Biochemist: The target is bacterial pyridoxamine 5'-phosphate oxidase: MPDRRDDVLEYLDNHNVATLATVGPDGPWAAAVFYCNDGFALEFLSSPRSRHVQNLTHNSRCSAAIHEDYRGWTEIRGIQIEGVVRVLTDTRRAAAIARYESKFPMIRPDQAAEPIRAALERVEWYELIADRCFFTDNSLGFGHRDEIAVS

The starting design is a 90-residue minibinder: SELKFIRTFKSKRIRDIAALALASKYRKGLSDEEIAKEIMEKTEKELGPLTEEEERAFARAYKKLKKKFGEESVLVRVLKAYAKLLAERR

Co-folded model of the target and the binder:
């Protein structure tokens, strides 16, 4: 039981991409983002003009999936998170940027190439606050999924 | 890594302070004390001074980080300066 929380946090630390599922007037949309985490909260940047951010402006409910491109069914492990997304401002924004830059040093202002620097001027920062988290682990049986306490 | 270790702290406020201190290693022209003062001023403008419980959490976090990474770590040095500022306020 306690081991699964640590397993999930370790999985989040060792992966870089979450696929966000959002819903807007034109239906569902899936978008991949690079993320860092503060516990079970996923922090990411995106353009406010992206479809997934426009969807989140209308409906802040969101789910996310993190997994690898596994070749066999028994190898499948993954995280699903559902919750709400907020825009980060002030101290929370600064701290998320700090965590993100530590994970992805290529986006630091002193490291970023010209196209990346220009893009970074047009982004906002977001946090998916988890309400529920699930860990799928097919090594424990086909479709085995545990709900993980996020708090 | 230092970032992974920071996640073990229960207080989000302390994790955020530590993350900001860790990020300071990429900044130039500021002393550890100036960085700590900036973090303190910015976070306290938004959230107020640390509570007594938060100060205890800070002290525990600093002790663990110092033991694990030593005083040559930029993170540890900035948090040491932060601790000094807290002590001077009393």
């Amino acid at each position: 039981m306690p081991d699964r929380r640590d397993d999930v946090l370790e999985y989040l630390d060792n992966h870089n991409v979450a696929t966000l599922a959002t819903v807007g007037p034109d239906g569902p949309w899936a978008a991949a983002v690079f993320y860092c985490n503060d516990g079970f909260a996923l922090e990411f940047l995106s353009s406010p003009r992206s479809r997934h951010v426009q969807n989140l402006t209308h409906n802040s409910r969101c789910s996310a999936a993190i997994h690898e491109d596994y070749r066999g069914w028994t190898e499948i492990r993954g995280i699903q998170i559902e919750g709400v997304v907020r825009v980060l401002t002030d101290t929370r924004r600064a701290a998320a940027i700090a965590r993100y830059e530590s994970k992805f040093p290529m986006i630091r202002p002193d490291q970023a190439a010209e196209p990346i620097r220009a893009a970074l001027e047009r982004v906002e920062w977001y946090e998916l606050i988890a309400d529920r988290c699930f860990f799928t682990d097919n090594s424990l049986g086909f479709g085995h999924r545990d709900e993980i306490a996020v708090s | 890594s230092e970032l992974k270790f920071i996640r073990t702290f229960k207080s989000k406020r302390i994790r955020d302070i530590a993350a900001l201190a860790l990020a300071s290693k990429y900044r130039k022209g500021l002393s550890d004390e100036e960085i700590a003062k900036e973090i303190m001023e910015k976070t306290e403008k938004e959230l107020g001074p640390l509570t007594e419980e938060e100060e205890r959490a800070f002290a525990r976090a600093y002790k663990k980080l110092k033991k694990k990474f030593g005083e040559e770590s930029v993170l540890v040095r900035v948090l040491k300066a932060y601790a000094k500022l807290l002590a001077e306020r009393r």

Structural biologist: However plausible they seem, the structures and binding effects here are all computed, not measured.

Biochemist: For the first round, tell me what L20V in the binder does to predicted affinity.

Structural biologist: Raises it, so this becomes the parent, the design we build on. Valine in helix 2 rests against target A94 and A95, as leucine does. Elsewhere, the backbone of binder T43 gains a hydrogen bond to target T91, and binder E46 gains a salt bridge to target R92. The shorter side chain may let helix 3 settle closer.

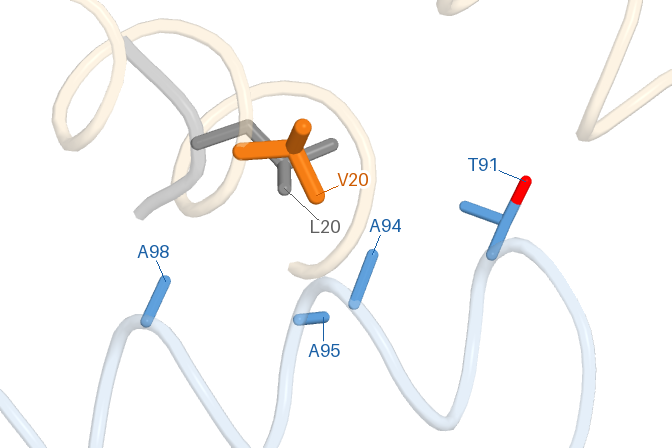
L20V with target T91, A94, A95 and A98, showing the old side chain in gray, the new in orange and target residues in blue. Here and below, any dashes link polar atoms that lie close in one sampled model; the description keeps to bonds found in a majority of the models.

Biochemist: Would R15I make the binder better?

Structural biologist: Probably not; it looks far worse. In the parent, R15 on helix 2 forms a salt bridge with target D38. Isoleucine offers neither the charge nor the reach, and the variant cannot be placed reliably on the target. That suggests the bridge is an anchor.

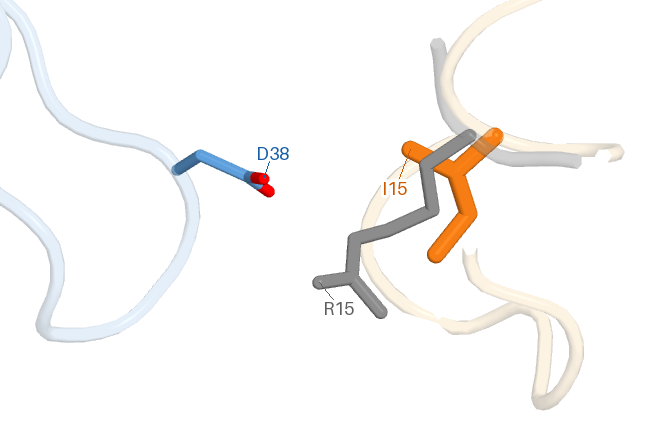
R15I with target D38.

Biochemist: Say we put R15F+K42R into the binder. Gain, loss, or no real change in binding?

Structural biologist: A large predicted loss, again without a trustworthy pose. Phenylalanine cannot replace the salt bridge to target D38. Binder K42, on helix 3, lies against target D90, and arginine preserves its charge, so I suspect position 15, though the mutations aren't separated.

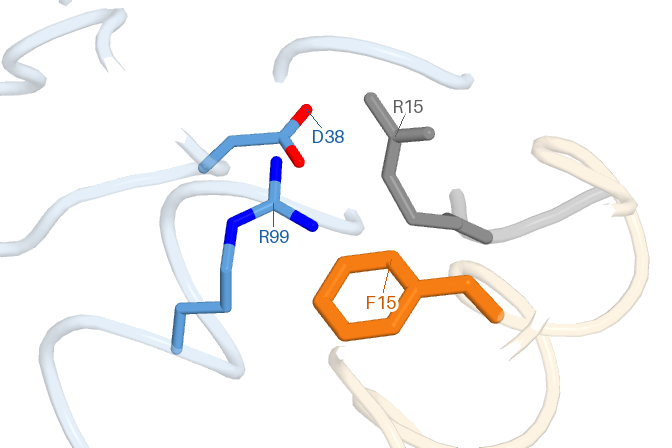
R15F with target D38 and R99.

Biochemist: Is D16A+Y26H tolerated without loss of affinity?

Structural biologist: No, predicted affinity falls sharply, and the binding mode becomes uncertain. On the parent's helix 2, D16 bridges to target R99 and touches A95, despite sitting near the like-charged target D38. Binder Y26 leans on target R108. Losing either the carboxylate or the larger ring could be responsible.

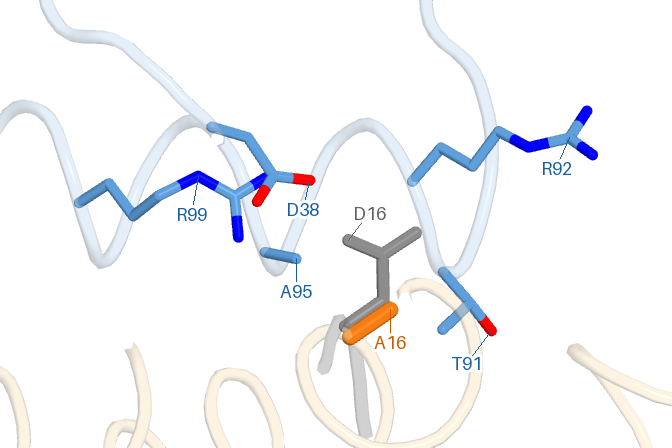
D16A with target D38, R92, A95 and R99.

Biochemist: Tell me what E46L does to affinity.

Structural biologist: Leaves it about unchanged in the prediction, so the parent stays. Binder E46, on helix 3, hydrogen-bonds to the backbone of target T91 and R92 and pairs with R92's charge, but also lies near target D90. Leucine simply rests against D90 and R92. Relief from charge repulsion may offset the lost polar bonds.

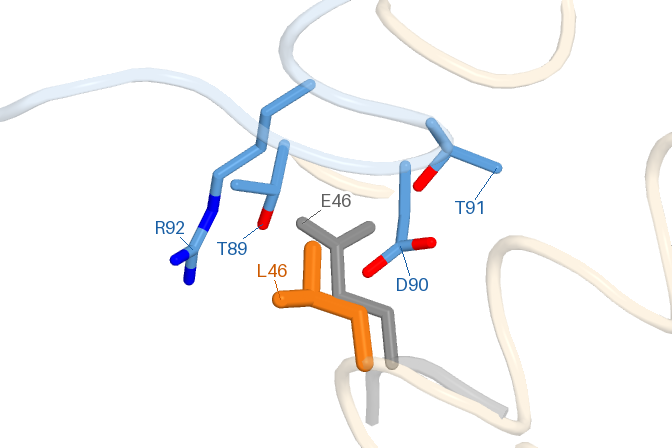
E46L with target T89, D90, T91 and R92.

Biochemist: Would D16G+A23F improve the binder?

Structural biologist: Probably not; it looks much worse, with no dependable placement. Glycine removes the bridge to target R99 and may loosen helix 2. On that same helix, phenylalanine adds bulk where a small alanine meets target A98. Either could spoil the fit.

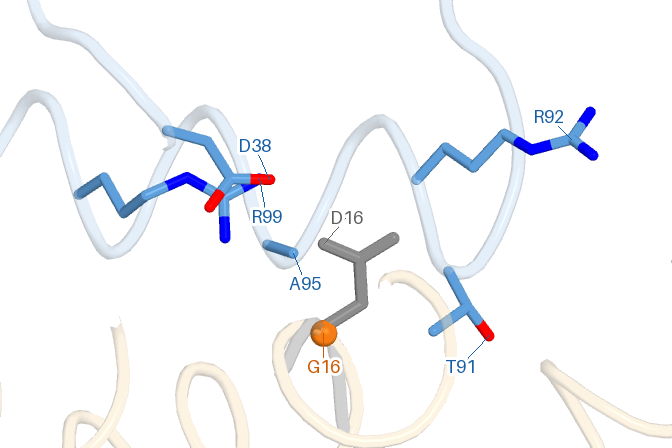
D16G, laid onto the parent's pose, with target D38, R92, A95 and R99.

Biochemist: Suppose we introduce K4A+K42F. Gain, loss, or no real change?

Structural biologist: A large computed loss. Binder K4, on helix 1, only grazes target D13, and alanine makes no lasting contact. Binder position 42 shifts from target D90 to T91, while binder Y26 gains a hydrogen bond to target R108. These modest changes don't explain so large a drop, although removing positive charges near acidic target residues might contribute.

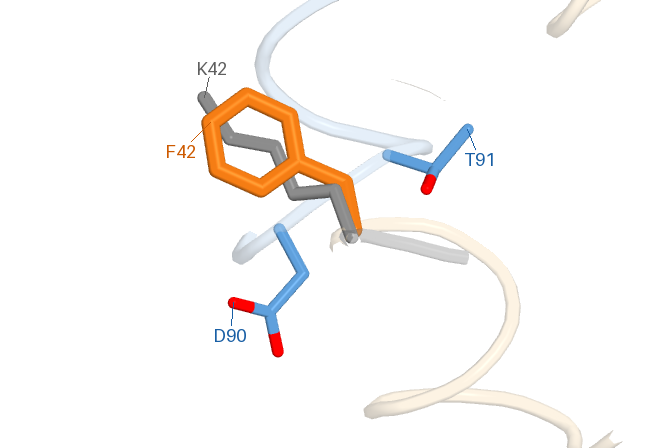
K42F with target D90 and T91.

Biochemist: Is K42L+E46S tolerated without loss of affinity?

Structural biologist: Yes, and predicted affinity even improves, making this the new parent. Leucine lies against both target D90 and T91, where lysine meets only D90. Serine gives up glutamate's bonds to target T91 and R92, but hydrogen-bonds to D90 instead of repelling it. Broader packing and less repulsion could both help; neither mutation gets sole credit.

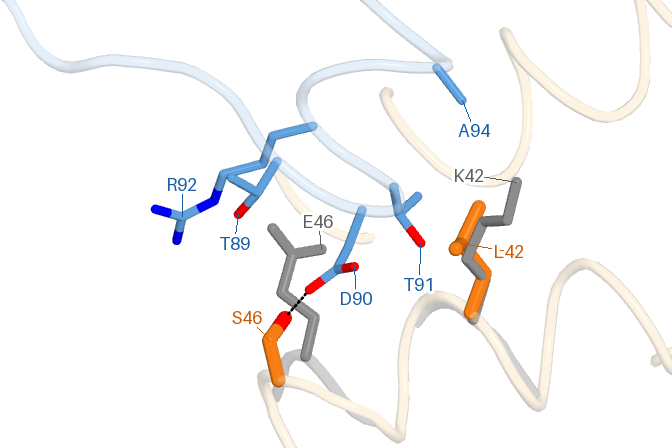
K42L+E46S with target D90, T91, R92 and A94.

Biochemist: Tell me what R7K+D16S does to affinity.

Structural biologist: Lowers it greatly in the model, and no convincing complex emerges. The parent's R7, on helix 1, forms a salt bridge with target D13. Lysine keeps the charge but has a shorter reach, while serine cannot replace D16's charge pairing with target R99. Every D16 replacement so far fares badly, but always alongside another mutation.

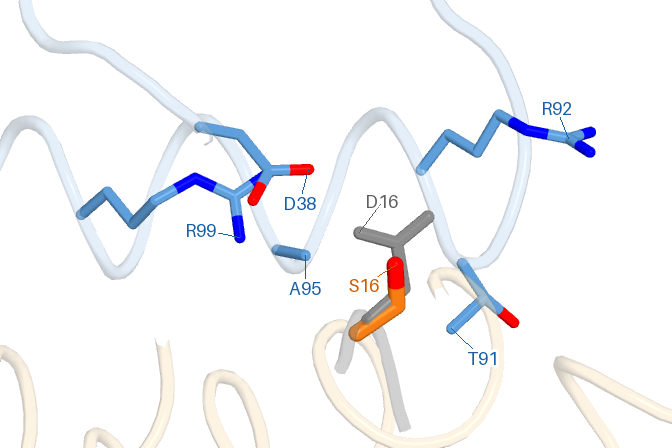
D16S with target D38, R92, A95 and R99.

Biochemist: Would K12Q+A19L make the binder better?

Structural biologist: Probably not; it looks worse. Both sit on helix 2. Binder K12 forms salt bridges with target D38, E43 and E127, whereas glutamine just touches target R92. Leucine keeps alanine's contact with target A95 and reaches R99. Meanwhile, binder L3 loses target R99, and binder S46 loses its hydrogen bond to target D90. A new bridge from binder D16 to target R92 apparently doesn't compensate.

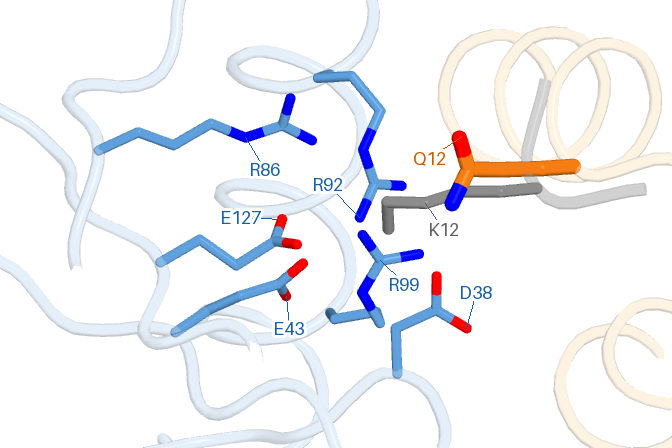
K12Q with target D38, E43, R92 and E127.

Biochemist: Say we engineer in R7I+L47G. Gain, loss, or no real change?

Structural biologist: A predicted loss. Isoleucine trades the bridge to target D13 for contact with target D38 and G39. Binder L47, on helix 3, only brushes target R92; glycine loses that and may destabilize the helix. Binder L42 gains a backbone hydrogen bond to target T91, but binder K12, T43 and S46 lose interactions with target E43, T91 and D90, respectively. Either mutation could be the cause.

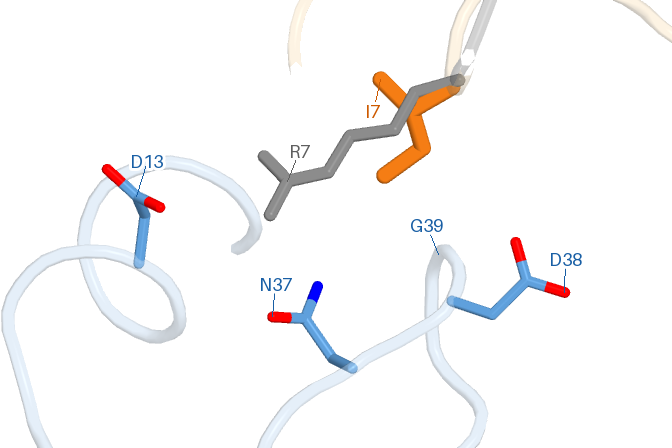
R7I with target D13, N37, D38 and G39.

Biochemist: Is K45Y tolerated without loss of affinity?

Structural biologist: No, modelled affinity drops steeply. Binder K45, on helix 3, forms a salt bridge with target D90, which tyrosine scarcely reaches. The bridge from binder K12 to target E43 also disappears. As a lone mutation, this suggests that a positive charge beside D90 matters in this parent.

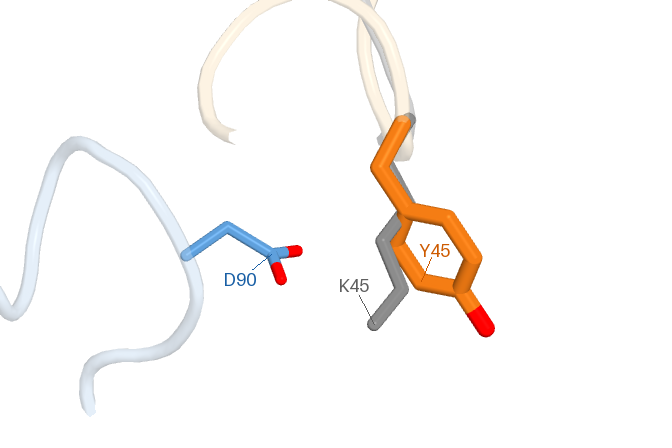
K45Y with target D90.

Biochemist: Tell me what K12R+A23G does to affinity.

Structural biologist: Raises it, by prediction, and both mutations enter the parent. Arginine keeps the bridge to target E127 but drops those to D38 and E43. It leaves the like charges of target R86 and R99 and lies against R92, itself positive. Glycine has only fleeting contact with target A98, where alanine sits against it, and binder Y26 gains contact with target E101 and S102. Perhaps the smaller residue lets helix 2 approach more closely, though the effects aren't separated. The gain comes despite binder S46 losing its hydrogen bond to target D90.

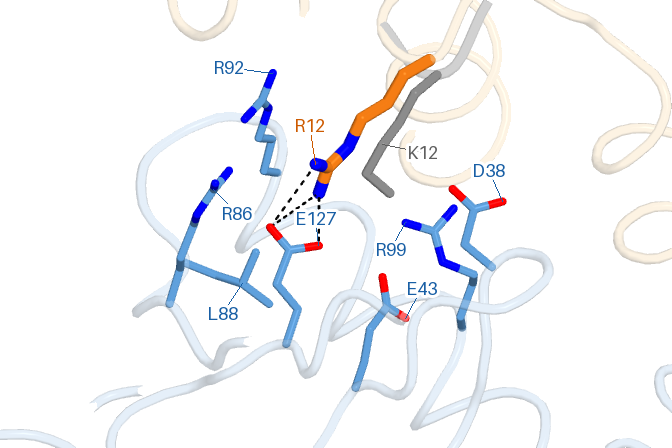
K12R with target D38, E43, R86, R92, R99 and E127.

Biochemist: Would R12D make the binder better?

Structural biologist: Probably not; it looks worse. Aspartate holds no stable target contact, losing both the E127 bridge and the packing against R92. Binder D16 gains a bridge to target R92, but binder R15 now sits near that positive charge too. Together with the glutamine round, this suggests position 12 needs a long, positive side chain.

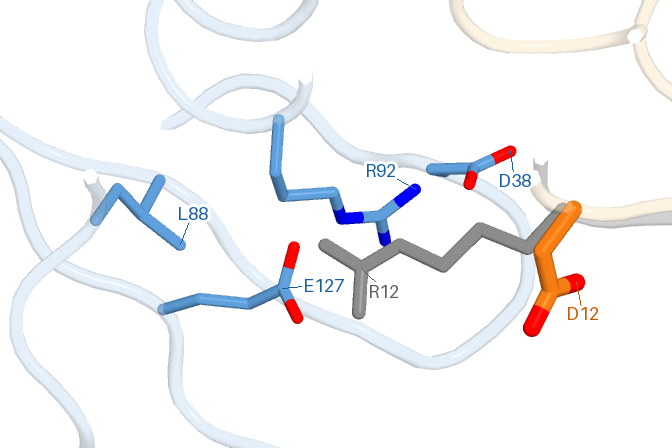
R12D with target D38, L88, R92 and E127.

Biochemist: Say we make R7H+G23F. Gain, loss, or no real change?

Structural biologist: A large predicted loss. Histidine gives up the bridge to target D13 and only skims target N37, D38 and R99. Phenylalanine settles against target A98 and S102, while binder Y26 loses target E101 and S102, as though crowded out. Binder S46 regains its hydrogen bond to target D90 without rescuing the design.

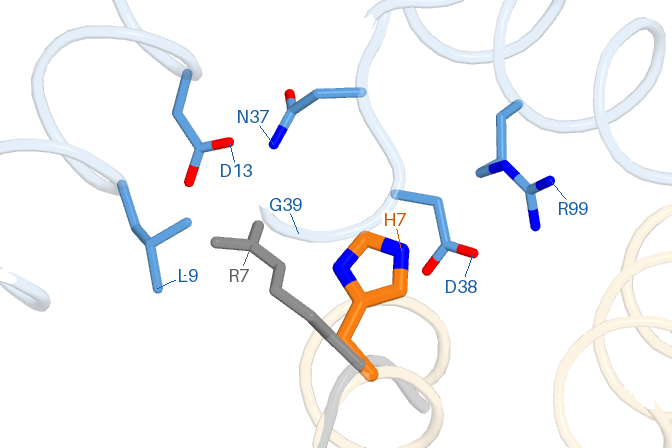
R7H with target D13, N37, D38, G39 and R99.

Biochemist: Which design comes out best overall?

Structural biologist: The one carrying K12R+L20V+A23G+K42L+E46S. It is predicted to bind far better than the start, with a confidently modelled interface: SELKFIRTFKSRRIRDIAAVALGSKYRKGLSDEEIAKEIMELTEKSLGPLTEEEERAFARAYKKLKKKFGEESVLVRVLKAYAKLLAERR

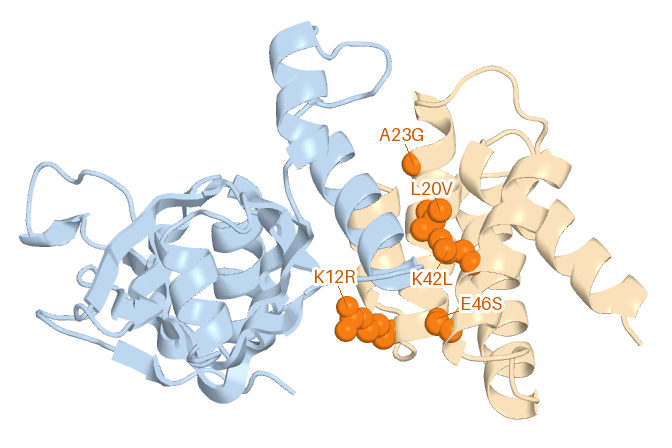
The whole final complex, with the target pale blue, the binder pale orange and side chains that differ from the start as orange spheres.

Biochemist: So what does this target want from a binder?

Structural biologist: The predictions favor long, positive side chains facing its acidic residues: binder R15 at target D38, R12 at target E127 and, less certainly, R7 at target D13. Binder K45 also looks worth keeping, although its bridge to target D90 isn't among the final contacts. Binder D16 supplies the opposite charge for target R99, with support only from paired mutations.

Against the target helix bearing A94, A95 and A98, they favor small binder residues, A19, V20 and G23, followed by the aromatic Y26 reaching target E101, S102 and R108. Near target D90 and T91, they favor binder L42 together with S46, a position that needs no negative charge.

They argue against neutralizing or reversing the anchoring charges, and, more tentatively, against bulk at binder positions 19 and 23 or phenylalanine at 42.